Interviewer: The starting design is a nanobody against a GNAT superfamily N-acetyltransferase from an unclassified Luteimonas.

Target: MPALEIVPLQWVIEDAGVLIGGLSAELYLGWLSIHVLWVDEAVRHRGFGTRLLRHAEDAARAQGAHAAFLDTFDWQALAFYRRHGYACFGTLDDFPPGHTRHFLRKSLVAVDAPP

Nanobody: QVQLVESGGGSVQAGGSLRLSCAASGNTPLLSLVGWFRQGPGKEREGVASILTFLDLTYYTDSVKGRFTISQDNAKNTIYLQMNSLKPEDTAMYFCAGSSYSVRNSLDPAYYDYWGRGTQVTVSS

This is the structural model for those sequences.
Amino acid sequence: MPALEIVPLQWVIEDAGVLIGGLSAELYLGWLSIHVLWVDEAVRHRGFGTRLLRHAEDAARAQGAHAAFLDTFDWQALAFYRRHGYACFGTLDDFPPGHTRHFLRKSLVAVDAPP
Amino acid sequence: QVQLVESGGGSVQAGGSLRLSCAASGNTPLLSLVGWFRQGPGKEREGVASILTFLDLTYYTDSVKGRFTISQDNAKNTIYLQMNSLKPEDTAMYFCAGSSYSVRNSLDPAYYDYWGRGTQVTVSS
Repeated sequence: MPALEIVPLQWVIEDAGVLIGGLSAELYLGWLSIHVLWVDEAVRHRGFGTRLLRHAEDAARAQGAHAAFLDTFDWQALAFYRRHGYACFGTLDDFPPGHTRHFLRKSLVAVDAPP
Repeated sequence: QVQLVESGGGSVQAGGSLRLSCAASGNTPLLSLVGWFRQGPGKEREGVASILTFLDLTYYTDSVKGRFTISQDNAKNTIYLQMNSLKPEDTAMYFCAGSSYSVRNSLDPAYYDYWGRGTQVTVSS
């Protein structure tokens, strides 16, 4: 079993003392595992979600990560992640009943594009 | 091995202006959070201004709002503090501080991992 070192990554964003967004993730085994990305609705049009996601990917790449993955529910931000190059590699149907949980991944390195 | 180096301190008359610079160098992780702190005679170190570099999002302590501006030049990897309408109460040693991966936009010094050695600002009446 490879040695497991988990490096937490966390950004908490406040504006005038009010929490307006954040990202929580972990680096391990060469992957960025994104757990939470949230931006308050009042500031969502300012591109903060995109900038925060890109910054987390850059930080992970600087520490040697070659890929990222996450899961999201069909009522959450599936379209957002797909616009940022995340591709679905699995689903769990009826999780919860009537809904689908999607599992997404993205390569963080430019030279690994498939033929 | 982040190295933070402040410059631009000095003496100025009340009402004047100074611009502080903080340069980050070395083969280091990206800085996500940069802040300016100060410590006046007989006082505890206090946060002045911070910036989340990837959002260009700034925060200021109440006593400097409208007078001080934190900004960045990503091409030069440099953070600035423009200090206008300076008052004698602004006299202090000013420190640049930063953090990379587990950050919160805050003026609490506990959230900062890297610190400069400081530059003196003196405002006379």

How does it sit?

Designer: With each chain numbered sequentially, CDR2's Leu52, Phe54 and Leu55 cover a largely hydrophobic target patch around Trp11, Ile13, Phe48 and the target's own Leu52. In CDR3, Val103 pairs its backbone with a target strand, and Arg104 forms a salt bridge with target Glu14. All structures and binding effects here are computed and would need confirming by experiment.

Interviewer: What does Leu55Lys + Ser100Arg + Tyr101Arg do?

Designer: Leu55 rests against target Ile13, Phe48 and Arg51, Ser100 grazes Trp11, and Tyr101 meets Leu9 and Gln63. The variant ranks far worse, with no reliable placement. Positive charges probably suit these largely nonpolar surroundings poorly.

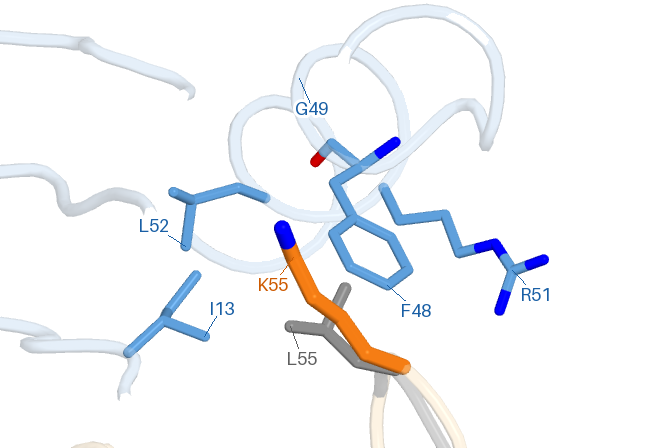
Leu55Lys overlaid on the earlier pose near target Ile13, Phe48 and Arg51, with the old side chain gray, the new orange and target residues blue. The close-ups each come from a single predicted structure, whose polar contacts are dashed; the discussion ignores those that don't recur across predictions.

Interviewer: And Ser32Thr + Phe54Leu + Asn105Leu?

Designer: Ser32 hydrogen-bonds to target Trp11 and His55, Phe54 lies against both and target Leu52, and Asn105 brushes Val12 and Glu14. Predicted binding is greatly reduced, and the pose becomes uncertain. Losing the aromatic ring or crowding the serine's site could be responsible.

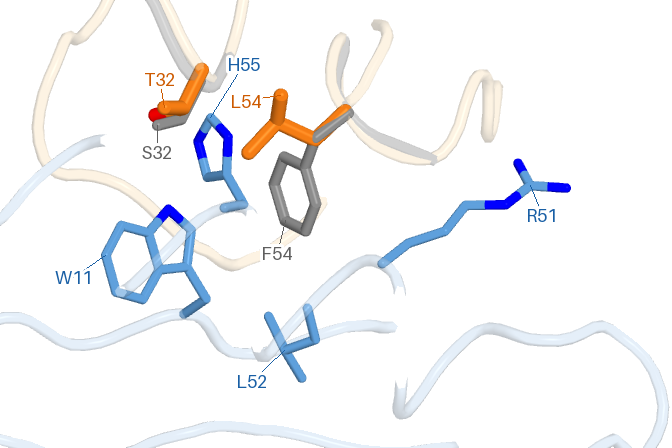
Phe54Leu and Ser32Thr overlaid on the earlier pose beside target Trp11, Leu52 and His55.

Interviewer: What about Leu52Ile + Leu55Met?

Designer: Both leucines touch target Ile13, with Leu55 also reaching Phe48 and Arg51. Predicted binding is essentially unchanged, so the starting design stays. Both replacements still meet Ile13, and Met55 keeps Phe48 while its backbone bonds to Arg51. Similar hydrophobic side chains seem acceptable here.

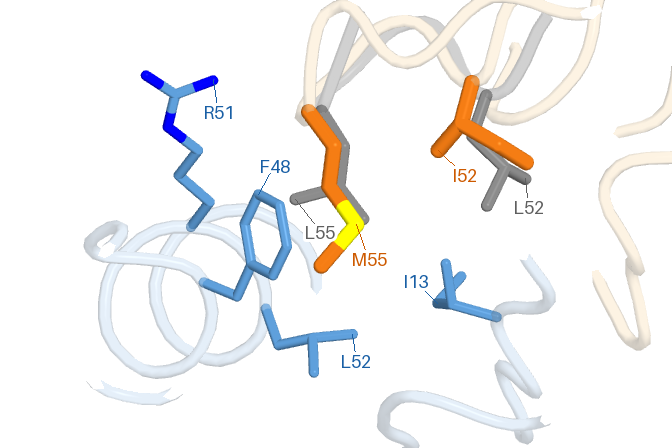
Leu55Met and Leu52Ile with target Ile13, Phe48 and Arg51.

Interviewer: How does Leu30Arg + Tyr101Ile + Val103Lys fare?

Designer: Leu30 skims target Ala59, Tyr101 contacts Leu9 and Gln63, and Val103 leans on Trp11 while pairing with Gln10 and Val12. The modelled interaction gets much weaker. No dependable pose emerges, so lysine disturbing the strand pairing is only one possibility.

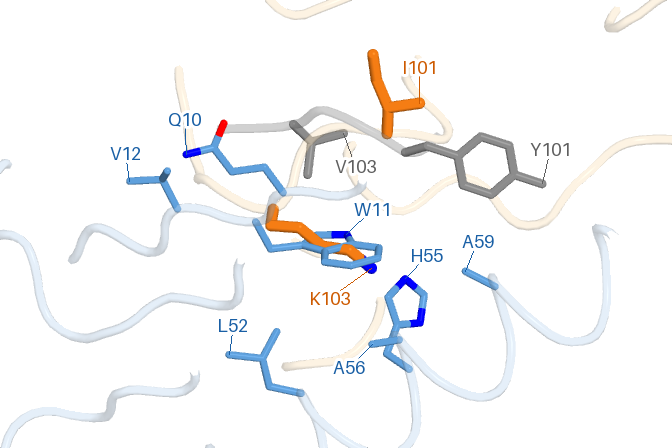
Tyr101Ile and Val103Lys overlaid on the earlier pose near target Gln10, Trp11 and Val12.

Interviewer: And Leu30Asn + Phe54Tyr + Tyr101Phe?

Designer: Leu30 sits near target Ala59, Phe54 against Trp11, Leu52 and His55, and Tyr101 against Leu9 and Gln63. This is predicted to be very harmful, leaving no convincing pose. A hydroxyl may fit poorly in Phe54's hydrophobic site, though that mutation isn't isolated.

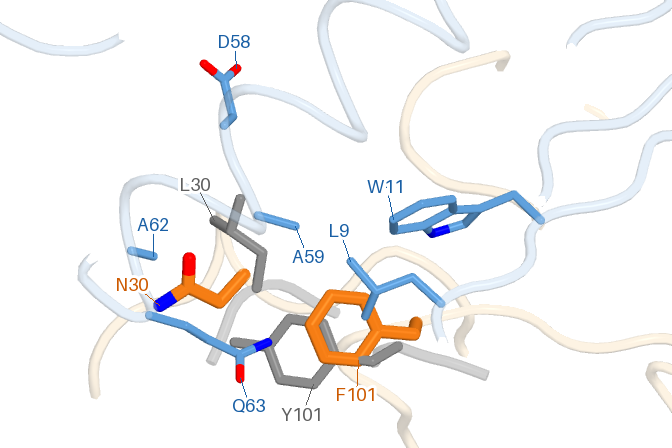
Tyr101Phe and Leu30Asn with target Leu9, Ala59 and Gln63.

Interviewer: What happens with Leu30Ile + Ser102Val?

Designer: Both make only glancing contact, Leu30 with target Ala59 and Ser102 with Pro8 and Gln10. Predicted binding is improved, and this becomes the current lead. Ile30 settles against target Asp58, while Val102 remains peripheral. Binder Ser100 gains a backbone hydrogen bond to Trp11, and Asn105 closes on Glu14. The beta-branched side chains may steady their loops.

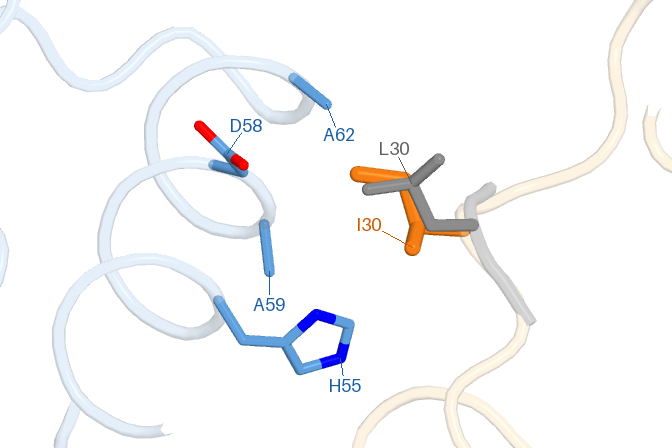
Leu30Ile beside target Asp58, Ala59 and Ala62.

Interviewer: From there, Ser100Val + Asn105Glu?

Designer: Ser100 has that bond to target Trp11, and Asn105 bonds to the backbones of Val12 and Glu14. The pair is expected to reduce affinity sharply. Val100 only brushes target Trp11 and Gln63, Glu105 lies near the like-charged Glu14, and binder Val103 loses its hold on Gln10 and Trp11. In this loop arrangement, repulsion and loosened strand pairing are plausible causes.

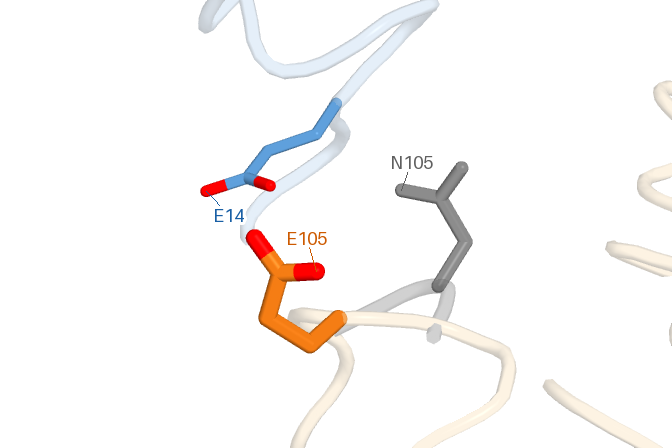
Asn105Glu near target Glu14, with the earlier binder overlaid on the new pose.

Interviewer: What about Tyr101Leu + Asn105Phe?

Designer: Tyr101 touches target Leu9 and Gln63 and pairs with Gln10, while Asn105 holds Val12 and Glu14. This ranks worse than the current lead. Leu101 preserves the tyrosine's contacts, but Phe105 keeps only the Val12 pairing, and backbone bonds to target Arg51 and Trp11 disappear. Those uncompensated losses may explain it.

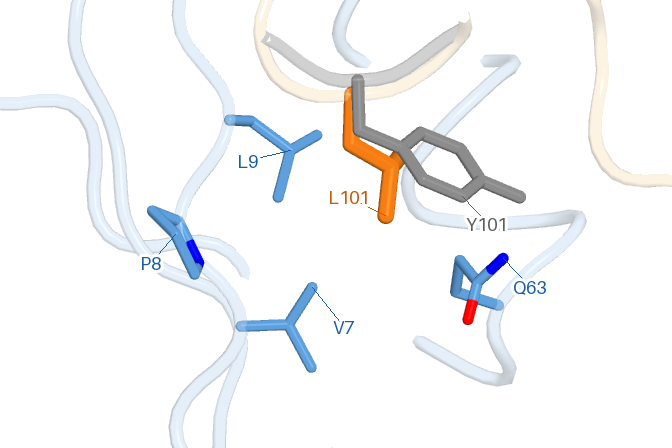
Tyr101Leu with target Pro8, Leu9 and Gln63.

Interviewer: And Pro29Ala + Tyr101Asn + Asn105Glu?

Designer: Pro29 has no lasting contact, Tyr101 still meets target Leu9, Gln10 and Gln63, and Asn105 meets Val12 and Glu14. The modelled interaction gets stronger, and all three carry forward. Ala29 skims the target helix, where binder Asn27 bonds to Ala62's backbone and Ile30 meets Gln63. Asn101 and binder Tyr59 bond to the backbones of target Gln10 and Glu14, respectively, though some other contacts with Gln10 and Trp11 go. Glu105 now has no stable contact, perhaps escaping the repulsion.

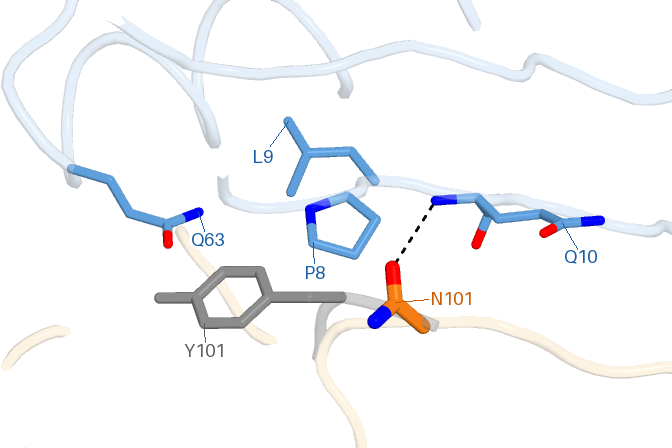
Tyr101Asn beside target Leu9, Gln10 and Gln63.

Interviewer: What does Leu31Asp + Ser32Gly + Phe54Trp do?

Designer: Leu31 grazes target His55, Ser32 bonds to it and Trp11, and Phe54 presses against both and target Leu52. Predicted binding is severely reduced, with no trustworthy pose. Tryptophan may be too bulky, and glycine removes the serine's hydroxyl.

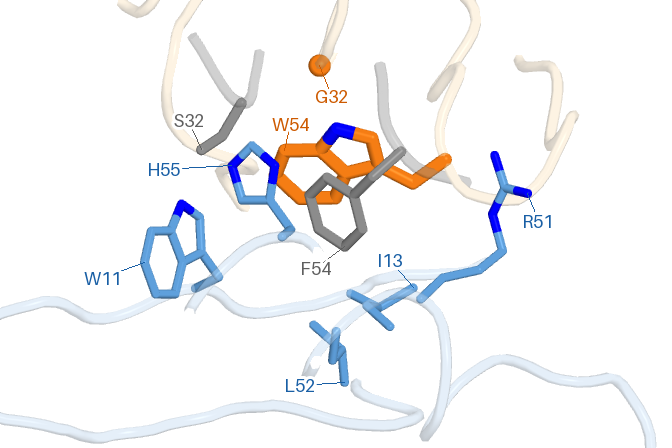
Phe54Trp and Ser32Gly with target Trp11, Leu52 and His55.

Interviewer: How about Thr53Asn + Leu57Phe + Arg104Lys?

Designer: Thr53 lightly touches target His55, Leu57 rests on Asp15, and Arg104 lies along Val12 while salt-bridging Glu14. The set is predicted to be harmful. Asn53 changes little and Phe57 spreads over target Ile13, Glu14, Asp15 and Ile20, but Lys104 disengages. The added packing apparently cannot replace arginine's longer reach and salt bridge.

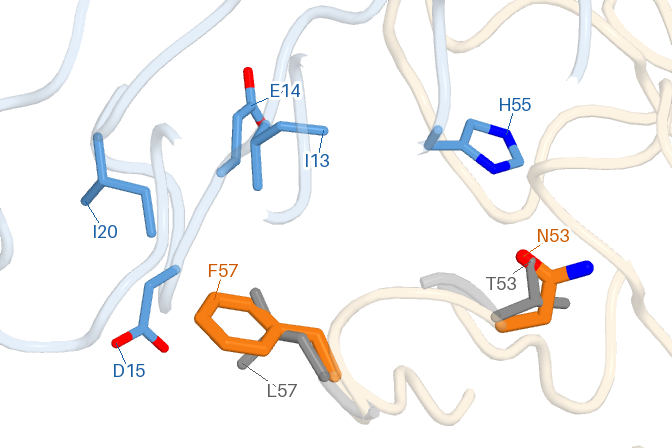
Leu57Phe and Thr53Asn with target Ile13, Asp15, Ile20 and His55.

Interviewer: And Ile30Leu + Thr53Tyr?

Designer: Ile30 sits against target Gln63, and Thr53 at the edge of His55. Here the modelled interaction gets weaker. Leu30 keeps Gln63, Tyr53 finds no steady partner, and binder Leu57 leaves target Asp15. These small shifts don't clearly explain the result.

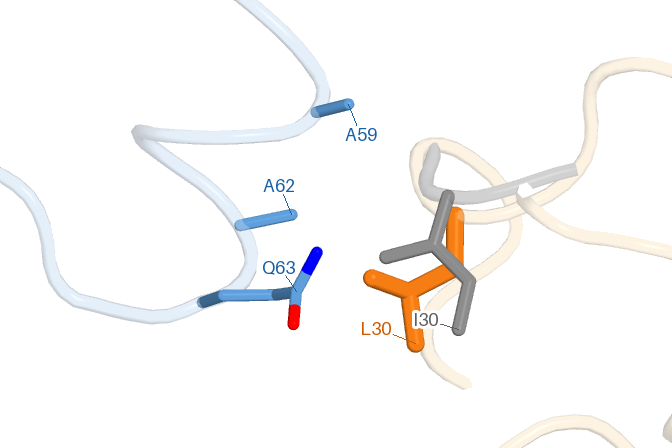
Ile30Leu beside target Ala59, Ala62 and Gln63.

Interviewer: What comes of Leu33Ile + Ser100Val + Tyr111Lys?

Designer: Ser100 just reaches target Trp11, and the other two have no persistent contact. The combination is expected to enhance affinity and becomes the current lead. Val100 brushes target Leu9, Trp11 and Gln63, binder Ile30 adds Ala62, and Ile33 and Lys111 stay out of the interface. The benefit may be indirect, through loop shape.

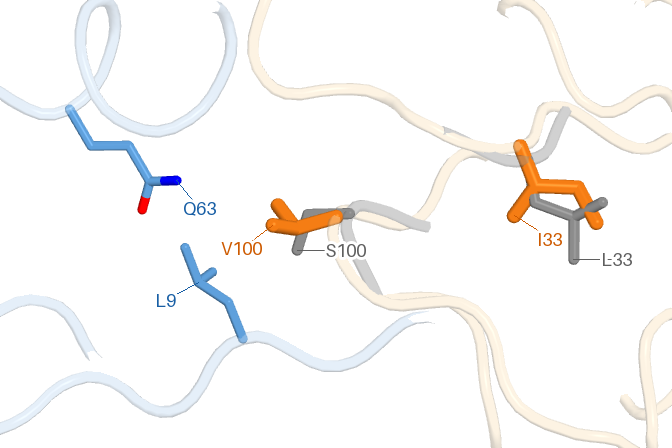
Ser100Val and Leu33Ile with target Leu9 and Gln63.

Interviewer: What about Leu31Tyr + Phe54Leu?

Designer: Leu31 skims target His55, while Phe54 now nestles among target Trp11, Ile13, Leu52 and His55. The variant ranks far worse and cannot be placed reliably. Leucine probably fills that site less well, though Tyr31 could contribute.

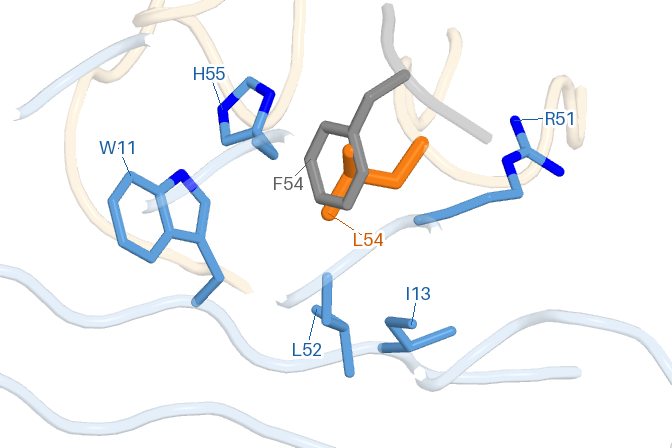
Phe54Leu among target Trp11, Ile13, Leu52 and His55.

Interviewer: And Leu52Gly + Phe54Tyr + Val102Tyr?

Designer: Binder Leu52 touches target Ile13, Phe54 fills the same site, and Val102 now pairs with Gln10 and Val12 and leans on Trp11. Predicted binding is greatly reduced. The pose is unresolved, perhaps because the hydrophobic patch and strand pairing are disturbed together.

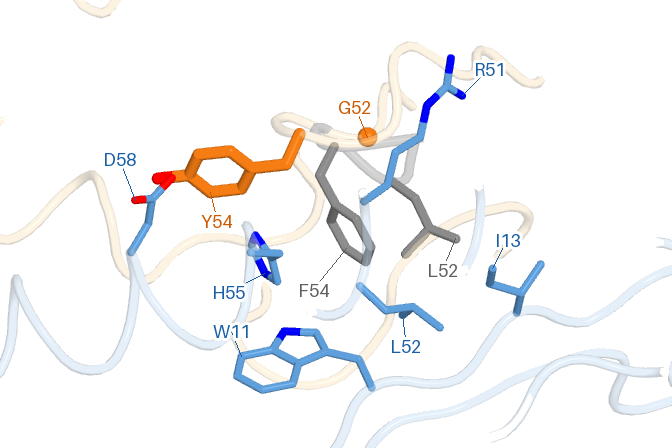
Phe54Tyr and Leu52Gly with target Trp11, Ile13 and His55.

Interviewer: How does Phe54Tyr + Leu55Ile fare?

Designer: Phe54 contacts target Trp11, Ile13, Leu52 and His55, and Leu55 contacts Ile13, Phe48 and Arg51. The modelled interaction gets far weaker. Tyr54 bonds to target Val12's backbone but loses Ile13, Ile55 keeps Ile13 and Phe48, and binder Leu57 leaves Asp15. Since Ile55 makes the same contacts as the tolerated methionine, the cost of burying tyrosine's hydroxyl seems the likelier cause.

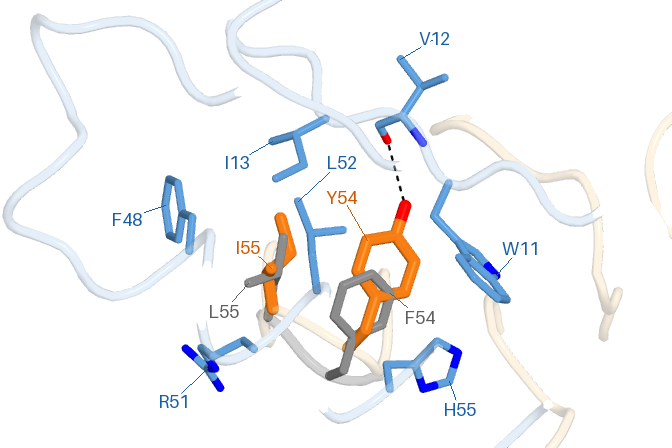
Phe54Tyr and Leu55Ile with target Trp11, Val12, Ile13 and Phe48.

Interviewer: Which design is best overall?

Designer: The one carrying Pro29Ala + Leu30Ile + Leu33Ile + Ser100Val + Tyr101Asn + Ser102Val + Asn105Glu + Tyr111Lys. It ranks far better than the start, with a confidently predicted interface.

Its sequence: QVQLVESGGGSVQAGGSLRLSCAASGNTAILSIVGWFRQGPGKEREGVASILTFLDLTYYTDSVKGRFTISQDNAKNTIYLQMNSLKPEDTAMYFCAGSVNVVRESLDPAKYDYWGRGTQVTVSS

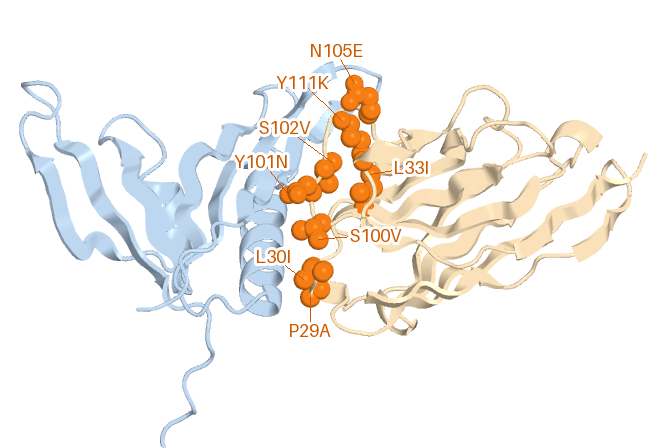
The final complex, with the target pale blue, the binder pale orange and side chains that differ from the start as orange spheres.

Interviewer: So what does this target want from a binder?

Designer: The predictions favor phenylalanine at binder position 54, flanked by hydrophobic side chains at 52 and 55, with Ser32 bonding to target Trp11 and His55. Along the target strand, they favor Asn101 and Val102 for hydrogen bonds to its backbone, and arginine at 104 facing Glu14. Binder Asn27 and Ile30 hold the helix at Ala62 and Gln63.

They disfavor replacing Phe54: every variant with leucine, tyrosine or tryptophan there ranks far worse, although each carries other mutations. Variants that put positive charge against the hydrophobic surface, or an acid close to target Glu14, also fare poorly. Context matters, though: Ser100Val and Asn105Glu rank far worse as a pair in one background, yet both belong to the best design, where the glutamate makes no steady contact with the target.